Substitutions in an antibody Fv modelled against a Marinobacter antitoxin domain

The target was a Marinobacter protein containing an antitoxin Xre/MbcA/ParS-like toxin-binding domain. The site comprised helical surfaces and adjoining loops, with hydrophobic side chains bordered by charged ones. All structures and outcomes were computed, and none was measured experimentally.

Target sequence: MSGQTRSLEEEQAAARKAVIEAFDGDAELAESWLNQPIKAIGNEKPIDLMNSLERIRILRGLIKKLEQRL

Starting Fv: VH: QVQLVQSGGEVKKPGASVKVSCKASGYRSTIPVISWVRQAPGQGLEWMGWIYSDDGETNYEQKFQGRVTMTTDTSTGTAYMELRSLTSDDTAVYYCARLLDKDWFPPAYQLMNVWGQGTTVTVSS VL: DIQLTQSPDSLAVSLGERATINCKSSQSLYNSDTKYNLLAWYQQKPGQPPKLLIYWADKLRSGVPDRFSGSGSGTDFTLTISSLQAEDVAVYYCQQTLVEPTTFGGGTKVDIK

Backbone model:
Amino acid sequence: MSGQTRSLEEEQAAARKAVIEAFDGDAELAESWLNQPIKAIGNEKPIDLMNSLERIRILRGLIKKLEQRL
Amino acid sequence: QVQLVQSGGEVKKPGASVKVSCKASGYRSTIPVISWVRQAPGQGLEWMGWIYSDDGETNYEQKFQGRVTMTTDTSTGTAYMELRSLTSDDTAVYYCARLLDKDWFPPAYQLMNVWGQGTTVTVSS
Amino acid sequence: DIQLTQSPDSLAVSLGERATINCKSSQSLYNSDTKYNLLAWYQQKPGQPPKLLIYWADKLRSGVPDRFSGSGSGTDFTLTISSLQAEDVAVYYCQQTLVEPTTFGGGTKVDIK
Repeated sequence: MSGQTRSLEEEQAAARKAVIEAFDGDAELAESWLNQPIKAIGNEKPIDLMNSLERIRILRGLIKKLEQRL
Repeated sequence: QVQLVQSGGEVKKPGASVKVSCKASGYRSTIPVISWVRQAPGQGLEWMGWIYSDDGETNYEQKFQGRVTMTTDTSTGTAYMELRSLTSDDTAVYYCARLLDKDWFPPAYQLMNVWGQGTTVTVSS
Repeated sequence: DIQLTQSPDSLAVSLGERATINCKSSQSLYNSDTKYNLLAWYQQKPGQPPKLLIYWADKLRSGVPDRFSGSGSGTDFTLTISSLQAEDVAVYYCQQTLVEPTTFGGGTKVDIK
């Protein structure tokens, strides 16, 4: 795995882990949240933020806000 | 992991009020959304209402409107449910349960994945 | 309001045999925005609060044994325990989460035969 590929893949995996942890380890809730339009963020799907390192940083910020609402 | 710890059981006379507390532990001190559900002896589950801690918004089941007040104290991370004008029909175990915020996860809205241990309220003359 | 009717009210099942519990809703629980049927199942043992087992009709909550499964759509839903264990003796409740107010079924008591 190249450094660029590892870095994006690693950040995507870290973001998924963070969502799972936000839902107390419930991977099904985490995956559903990632794949559904969420009203609190303008009806966008959180998964769509995983397409670049810059947008994953935005997603990580949203995950921290999610933790405050759970 | 979140735990909800409720106040102890109470014995009340008809006409009195009861106020049950529900405190989150093992989590931030703020309880985002708390639902209250009761269960009379040998009976099923009855939803009473919910409260959002951040703005105090409530939604009470029609049966309890006018008799119930739900509040939160964000400085202590505690939610409260007060039921007034008690009758023997209010004898039940009262549970608090954490809800997910519907604006942050509408499909999980009203799922109750964390429950308090329950508070027995007995109303007898 | 959406009414949920559970059947049977009680059943006795031999250890290791299958237990089947039904929940019928007065209205469809299908949510077209999310594509989920918004029906949950809870287990309640004596002296304990309810425990969420299954959500969205067929999604097993993390940590729940895989002998539990949910199925159904629209108005008709089923909870199945494929091989009943002693620790599964409890009352089971369905809950609809589609509309406010959320409502519960009347419960089904499961005992060992």

Numbering was sequential along each chain. Binder residues are marked VH or VL, and unmarked residues belong to the target.

In the starting design, which served as the first lead, CDR-H3 supplied much of the interface. VH Trp104 lay against Ala40, Lys65, Leu66 and Arg69, while VH Phe105 covered Phe23, Leu29, Ser32 and Trp33. VH Asp101 formed a salt bridge with Arg69, and VL Trp56 rested on Leu29 and Ser32.

VH D103L/F105K tentatively reduced predicted binding, and the complex could not be modelled reliably. In CDR-H3, VH Asp103 had formed a salt bridge with Lys39 and a backbone hydrogen bond with Ala40. Leucine could not supply that charge, and lysine replaced a ring facing a largely nonpolar patch. Either change could have been responsible.

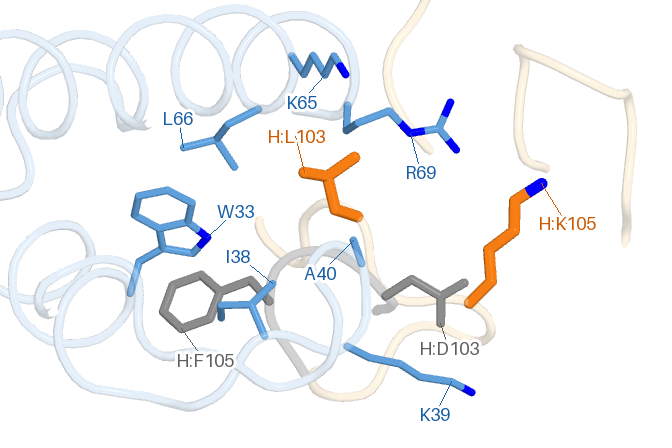
VH D103L/F105K laid onto the lead's pose near Trp33, Lys39 and Ala40, with old side chains gray, new ones orange and target residues blue. Each close-up shows one of several predicted models, with close polar atoms joined by dashes; a bond that most other predictions lack is treated as absent in the text.

The computed verdict on VH Y27L/F105R was reduced binding, again without a dependable pose. VH Tyr27, in CDR-H1, had made no consistent target contact. Suspicion therefore fell on arginine, whose charge would be costly to bury against Phe23, Leu29 and Trp33.

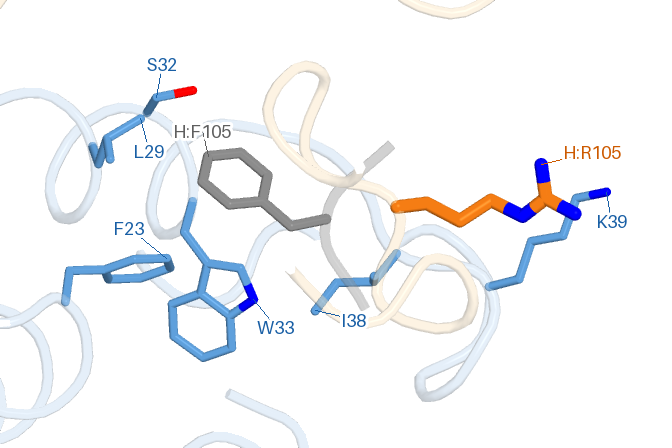
VH F105R near Phe23, Leu29, Ser32 and Trp33.

The VH Y52W/VL W56E variant looked like a much worse binder than the current lead in the predictions, and its placement was uncertain. VH Tyr52, in CDR-H2, had only grazed Arg69, whereas VL Trp56, in CDR-L2, had covered Leu29 and Ser32. Exchanging that broad ring for a carboxylate probably sacrificed hydrophobic contact, although added bulk at VH 52 may also have mattered.

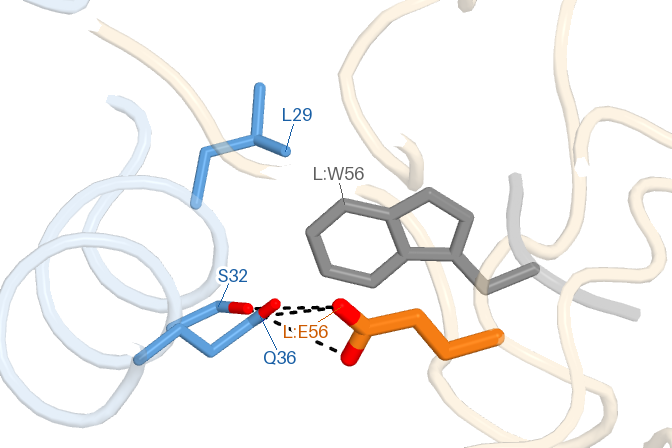
VL W56E near Leu29, Ser32 and Gln36.

The VH W104F/Y109F form was predicted to grip the target much more tightly and became the current lead. The pose shifted. VH Phe104 kept its backbone hydrogen bond to Trp33 and its packing against Ala40, Lys65 and Arg69, but exchanged Leu66 for Leu62. Further along CDR-H3, VH Tyr109 had lacked a stable contact, whereas VH Phe109 covered Phe23, Leu29, Ser32 and Trp33.

VH Phe105 meanwhile left Leu29 and Ser32 and reached Leu66, Arg69 and Leu70, and VH Pro32 lost its packing on Arg69. A smaller ring at VH 104 and removal of the hydroxyl at VH 109 plausibly let three phenylalanines share the hydrophobic surface, but their separate contributions were unresolved.

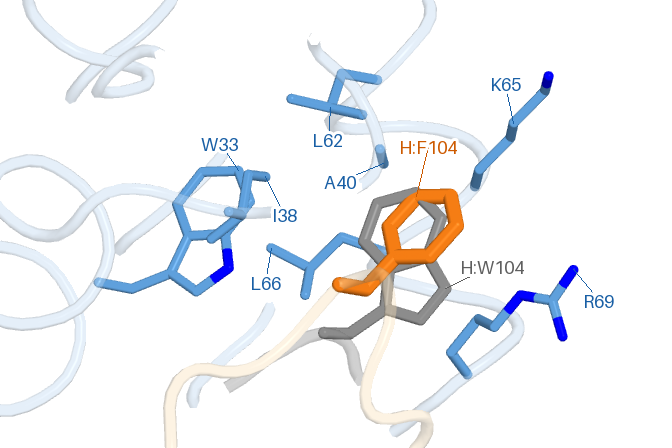
VH W104F near Trp33, Ala40, Leu62, Lys65 and Arg69.

With VH L100Y/D103L, predicted affinity stayed about the same, and neither substitution was kept. In CDR-H3, VH Tyr100 retained the leucine's contact with Leu70 and added Phe23. VH Leu103 preserved the aspartate's backbone hydrogen bonds with Lys39 and Ala40, which require no particular side chain, and added packing on Ala40. VL Tyr55 also gained contact with Asp26. The extra contacts brought no evident net benefit.

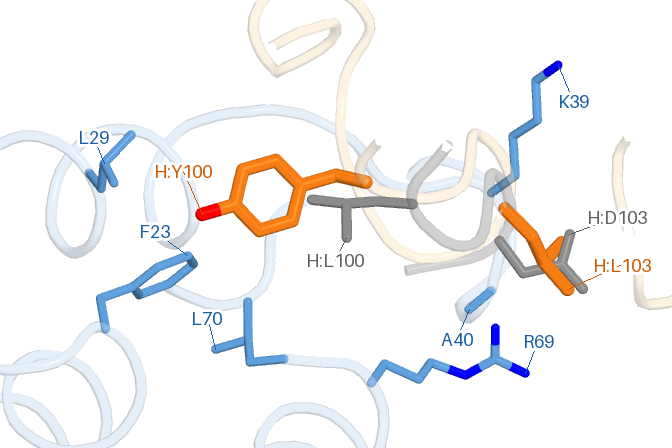
VH L100Y/D103L near Phe23, Lys39, Ala40 and Leu70.

VH F104W/F105Y tentatively weakened modelled binding. The pose shifted toward the starting arrangement, with VH Trp104 regaining Leu66. VH Tyr105 left Leu66, Arg69 and Leu70 for Leu29 and Ser32, hydrogen bonding to the Leu29 backbone. VH Phe109 lost Phe23 and Leu29, and VH Pro106 lost Gln36. Recovery of the salt bridge between VH Asp103 and Lys39 apparently did not compensate for the disrupted ring packing.

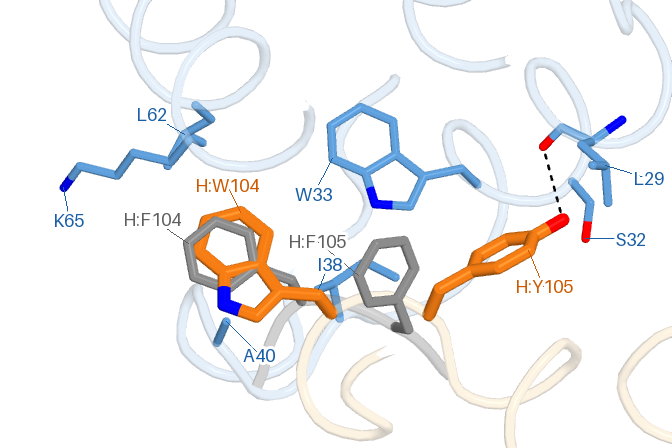
VH F104W/F105Y near Leu29, Ser32, Trp33 and Leu62.

For VH P32A/K102S, the computed verdict was greatly reduced binding, with no reliable complex. VH Pro32, in CDR-H1, had only brushed Arg69, and VH Lys102, in CDR-H3, had scarcely reached Lys39. These marginal contacts did not explain the loss, although an effect on loop conformation was possible.

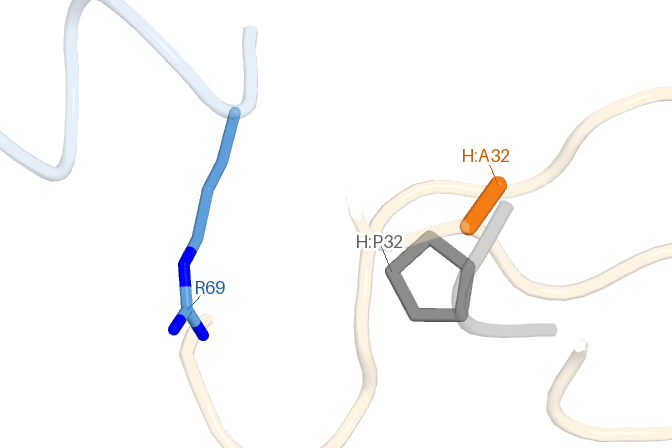
VH P32A near Arg69.

The VH P106T/F109W variant appeared a much poorer binder than the current lead in modelling and yielded no convincing pose. VH Pro106 had rested on Gln36, and its ring probably constrained CDR-H3. Threonine would relax that constraint, while tryptophan might be too large for the space VH Phe109 occupied among Phe23, Leu29, Ser32 and Trp33.

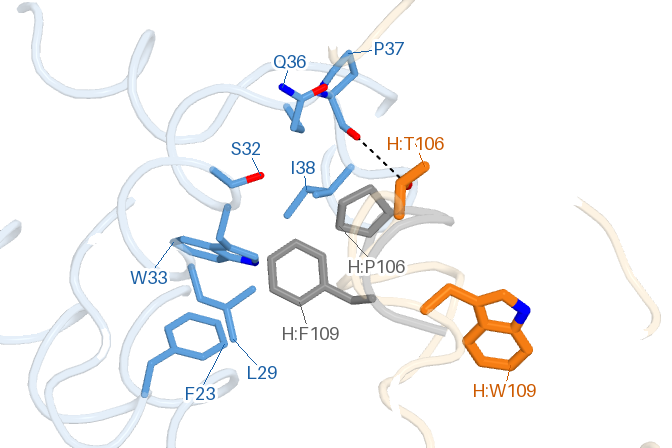
VH P106T/F109W near Phe23, Leu29, Trp33 and Gln36.

The VH F105I/A108W form was expected to hold the target far less tightly, and its position was unresolved. Isoleucine, though hydrophobic, lacked the flat ring that had spanned Phe23, Trp33, Leu66, Arg69 and Leu70. VH Ala108 had made only a glancing contact with Gln36, so tryptophan could also have crowded CDR-H3.

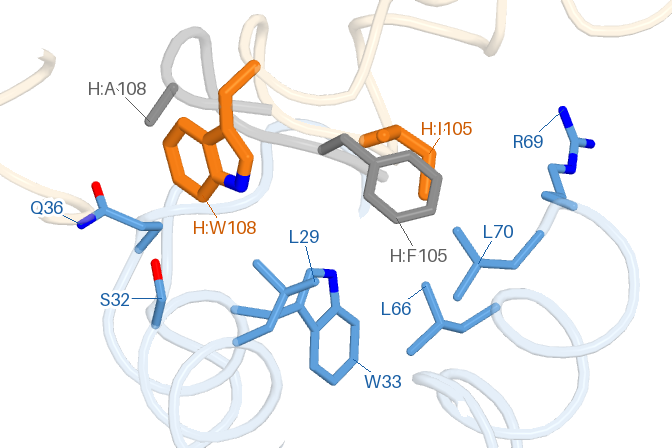
VH F105I/A108W near Trp33, Gln36, Leu66 and Leu70.

With VH F105Y/F109L, affinity was predicted to fall sharply, and no trustworthy pose emerged. Both replaced rings had contacted Phe23 and Trp33. Tyrosine brought a hydroxyl to a mostly nonpolar surface, and leucine offered less area for packing. Either could have disturbed the aromatic cluster.

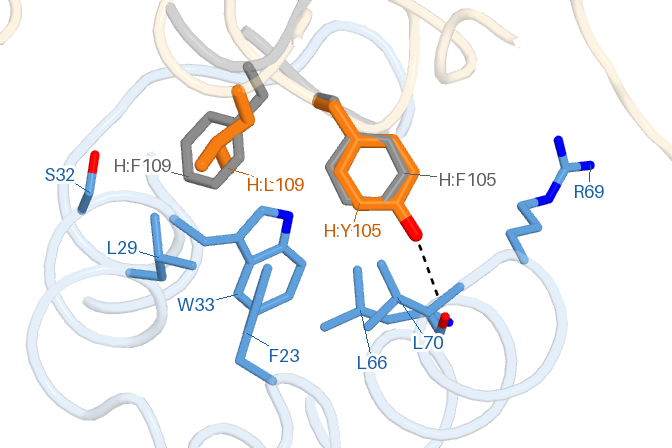
VH F105Y/F109L near Phe23, Leu29, Trp33 and Leu66.

VH P32A/VL T34S improved binding greatly, a tentative prediction that made this variant the current lead. VH Ala32 had no persistent contact where proline had grazed Arg69. In CDR-L1, VL Ser34 lay against Gln36 as threonine had. VL Asp33 gained packing on Pro37 and VL Tyr36 a hydrogen bond to Glu28, while the framework residue VL Tyr55 lost its hydrogen bond to Asp26.

Removing the threonine methyl may have let CDR-L1 settle against the target, although neither substitution was tested alone. The tolerance of VH Ala32 here also pointed to VH K102S as the likelier cause of the earlier loss.

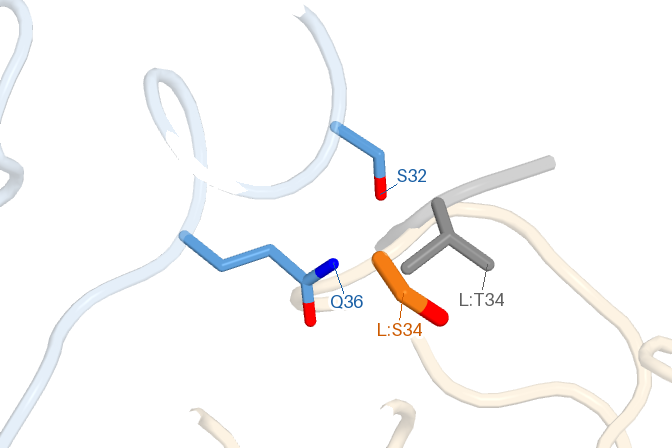
VL T34S near Ser32 and Gln36.

The predicted verdict on VH D103T/VL S34T was reduced binding. VH Thr103 maintained the backbone hydrogen bonds with Lys39 and Ala40, and VL Thr34 still touched Gln36, but VL Asp33 lost Pro37. That contact had thus appeared with serine and disappeared with threonine, supporting a preference for the smaller residue without excluding a cost at VH 103.

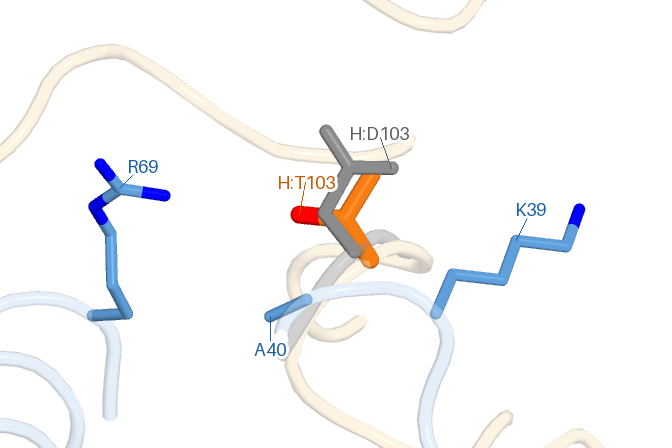
VH D103T near Lys39, Ala40 and Arg69.

Made on the current lead, the VH D103L/F105K variant looked like a far worse binder computationally and could not be placed reliably. Leucine at VH 103 had preserved the backbone bonds to Lys39 and Ala40 when paired with VH L100Y. The likelier problem was lysine, which put a charge where VH Phe105 had met Phe23, Trp33, Leu66 and Leu70, close to the positive Arg69.

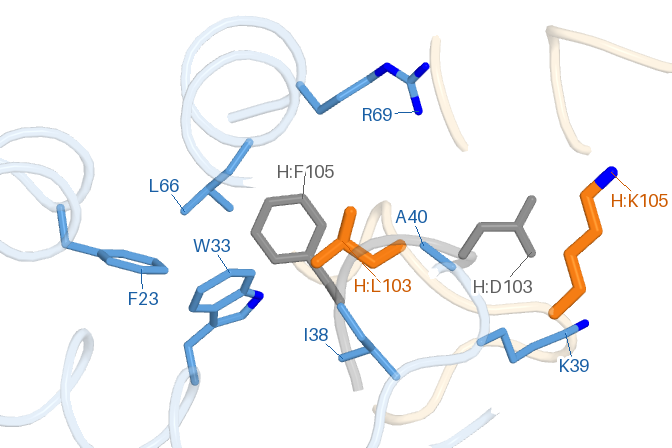
VH D103L/F105K laid onto the lead's pose near Phe23, Trp33, Lys39 and Arg69.

The VH F105H/VL S34T form was predicted to grip much less tightly, and its pose was indeterminate. Histidine kept a ring at VH 105, but a smaller, more polar one, probably ill suited to Phe23, Trp33 and Leu66. The return of threonine beside Gln36 may have added to the loss.

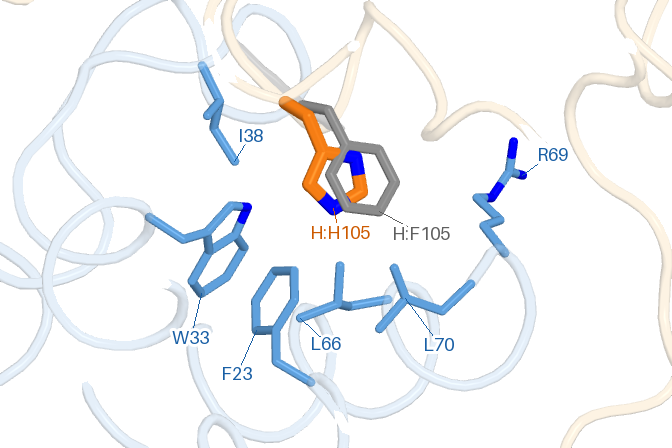
VH F105H near Phe23, Trp33, Leu66 and Leu70.

With VH K102S/P106L, expected affinity dropped steeply, and no credible complex was obtained. Serine removed a positive charge near Lys39, which in principle should have relieved repulsion. Leucine, however, replaced a proline seated against Gln36 and Ile38. Both positions had figured in earlier large losses, suggesting that they helped shape CDR-H3.

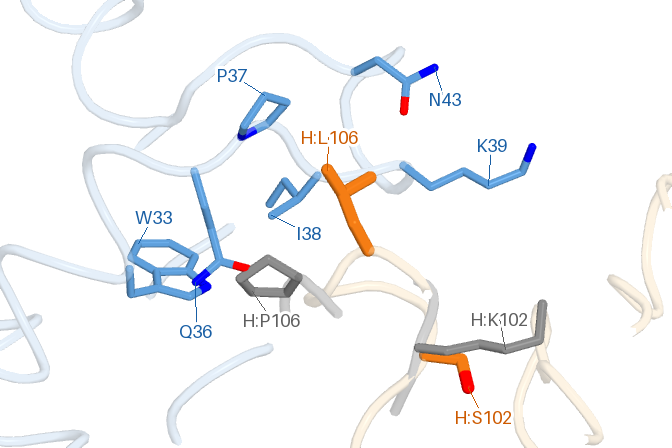
VH K102S/P106L near Gln36, Ile38 and Lys39.

VH D101E/F105Q tentatively caused a large reduction in predicted binding and left the pose undefined. Glutamate retained the charge with which VH Asp101 had paired with Arg69, but its extra length may have spoiled the geometry. Glutamine replaced the VH Phe105 ring with a polar amide, probably a poor partner for the surrounding hydrophobic residues.

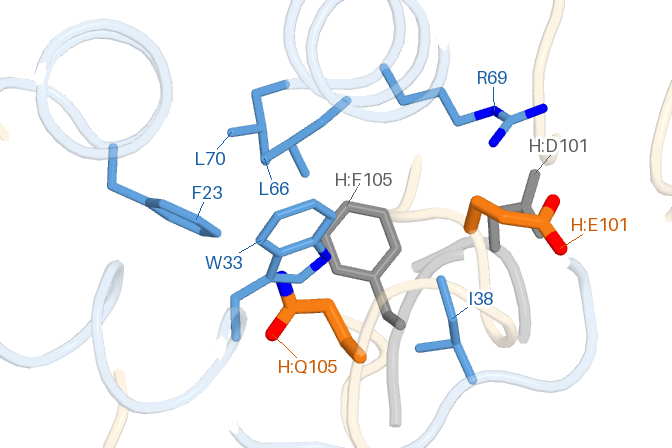
VH D101E/F105Q near Phe23, Trp33, Leu66 and Arg69.

The modelled verdict on VH D103R/VL Y55M was much weaker binding, in a shifted pose. VH Arg103 lost the backbone bonds to Lys39 and Ala40, while VL Met55 lay against Leu29, which tyrosine had only skimmed. VH Leu100 lost Leu70, VH Asp101 its salt bridge with Arg69, and VH Phe104 its hydrogen bond to Trp33. New backbone bonds from VH Ser29 to Gln68 and VH Ile31 to Leu66 evidently did not compensate. Repulsion between arginine and Lys39 may have displaced CDR-H3.

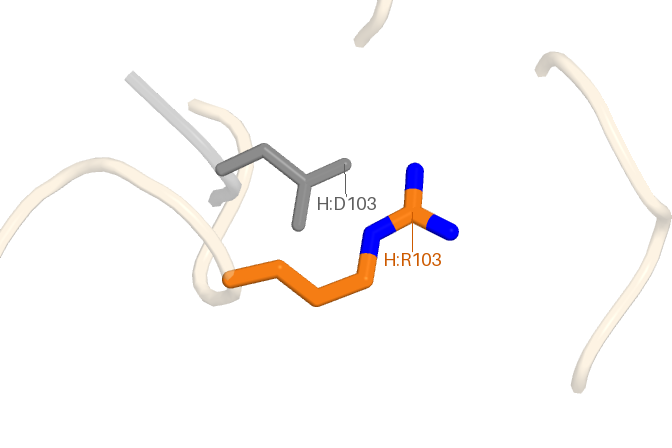
VH D103R with the old binder laid onto the new pose, where no target residue is close enough to be drawn.

The VH F109P/VL N31R variant looked like a much weaker binder than the current lead by computation, with no well-defined pose. Proline removed the ring covering Phe23, Leu29, Ser32 and Trp33 and could have distorted the backbone. VL Asn31, in CDR-L1, had made only slight contact with Gln36, so the role of arginine was unclear.

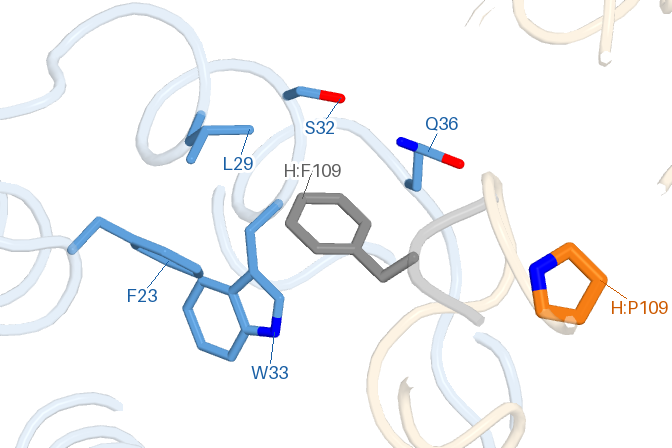
VH F109P/VL N31R laid onto the lead's pose, with the VH substitution shown near Phe23, Leu29 and Trp33.

The best design overall carried VH P32A/W104F/Y109F and VL T34S. It was predicted to bind far better than the starting Fv, with a confidently modelled interface.

Final Fv: VH: QVQLVQSGGEVKKPGASVKVSCKASGYRSTIAVISWVRQAPGQGLEWMGWIYSDDGETNYEQKFQGRVTMTTDTSTGTAYMELRSLTSDDTAVYYCARLLDKDFFPPAFQLMNVWGQGTTVTVSS VL: DIQLTQSPDSLAVSLGERATINCKSSQSLYNSDSKYNLLAWYQQKPGQPPKLLIYWADKLRSGVPDRFSGSGSGTDFTLTISSLQAEDVAVYYCQQTLVEPTTFGGGTKVDIK

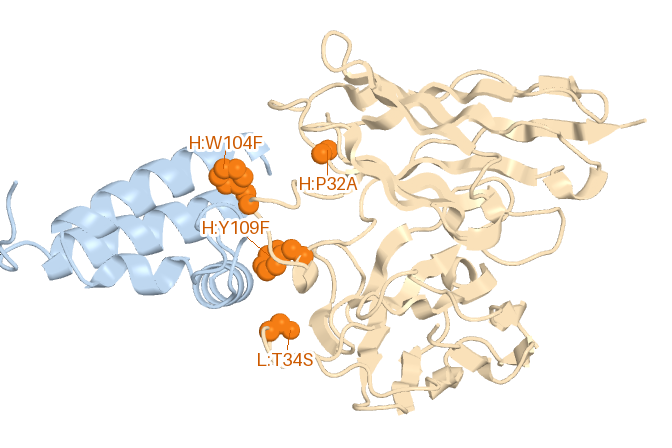
The final complex, with the target pale blue, the binder pale orange and side chains differing from the start as orange spheres.

The predictions favored phenylalanines at VH 104, 105 and 109, together covering Phe23, Leu29, Trp33, Leu62, Leu66 and Leu70. Around them, the preferred design had a short acidic side chain at VH 101 for Arg69, backbone pairing from VH 103 to Lys39 and Ala40, and proline at VH 106 against Gln36 and Ile38. VL contributed tryptophan at 56 over Leu29, a small serine at 34 beside Gln36, and Tyr36 and Lys59 as polar partners for Glu28.

The predictions argued against charged, polar or aliphatic replacements at VH 105, resizing the rings at VH 104 and 109, arginine at VH 103, glutamate at VL 56, and replacing VH Lys102 or Pro106. Because substitutions were always paired, these preferences for individual positions remained inferences.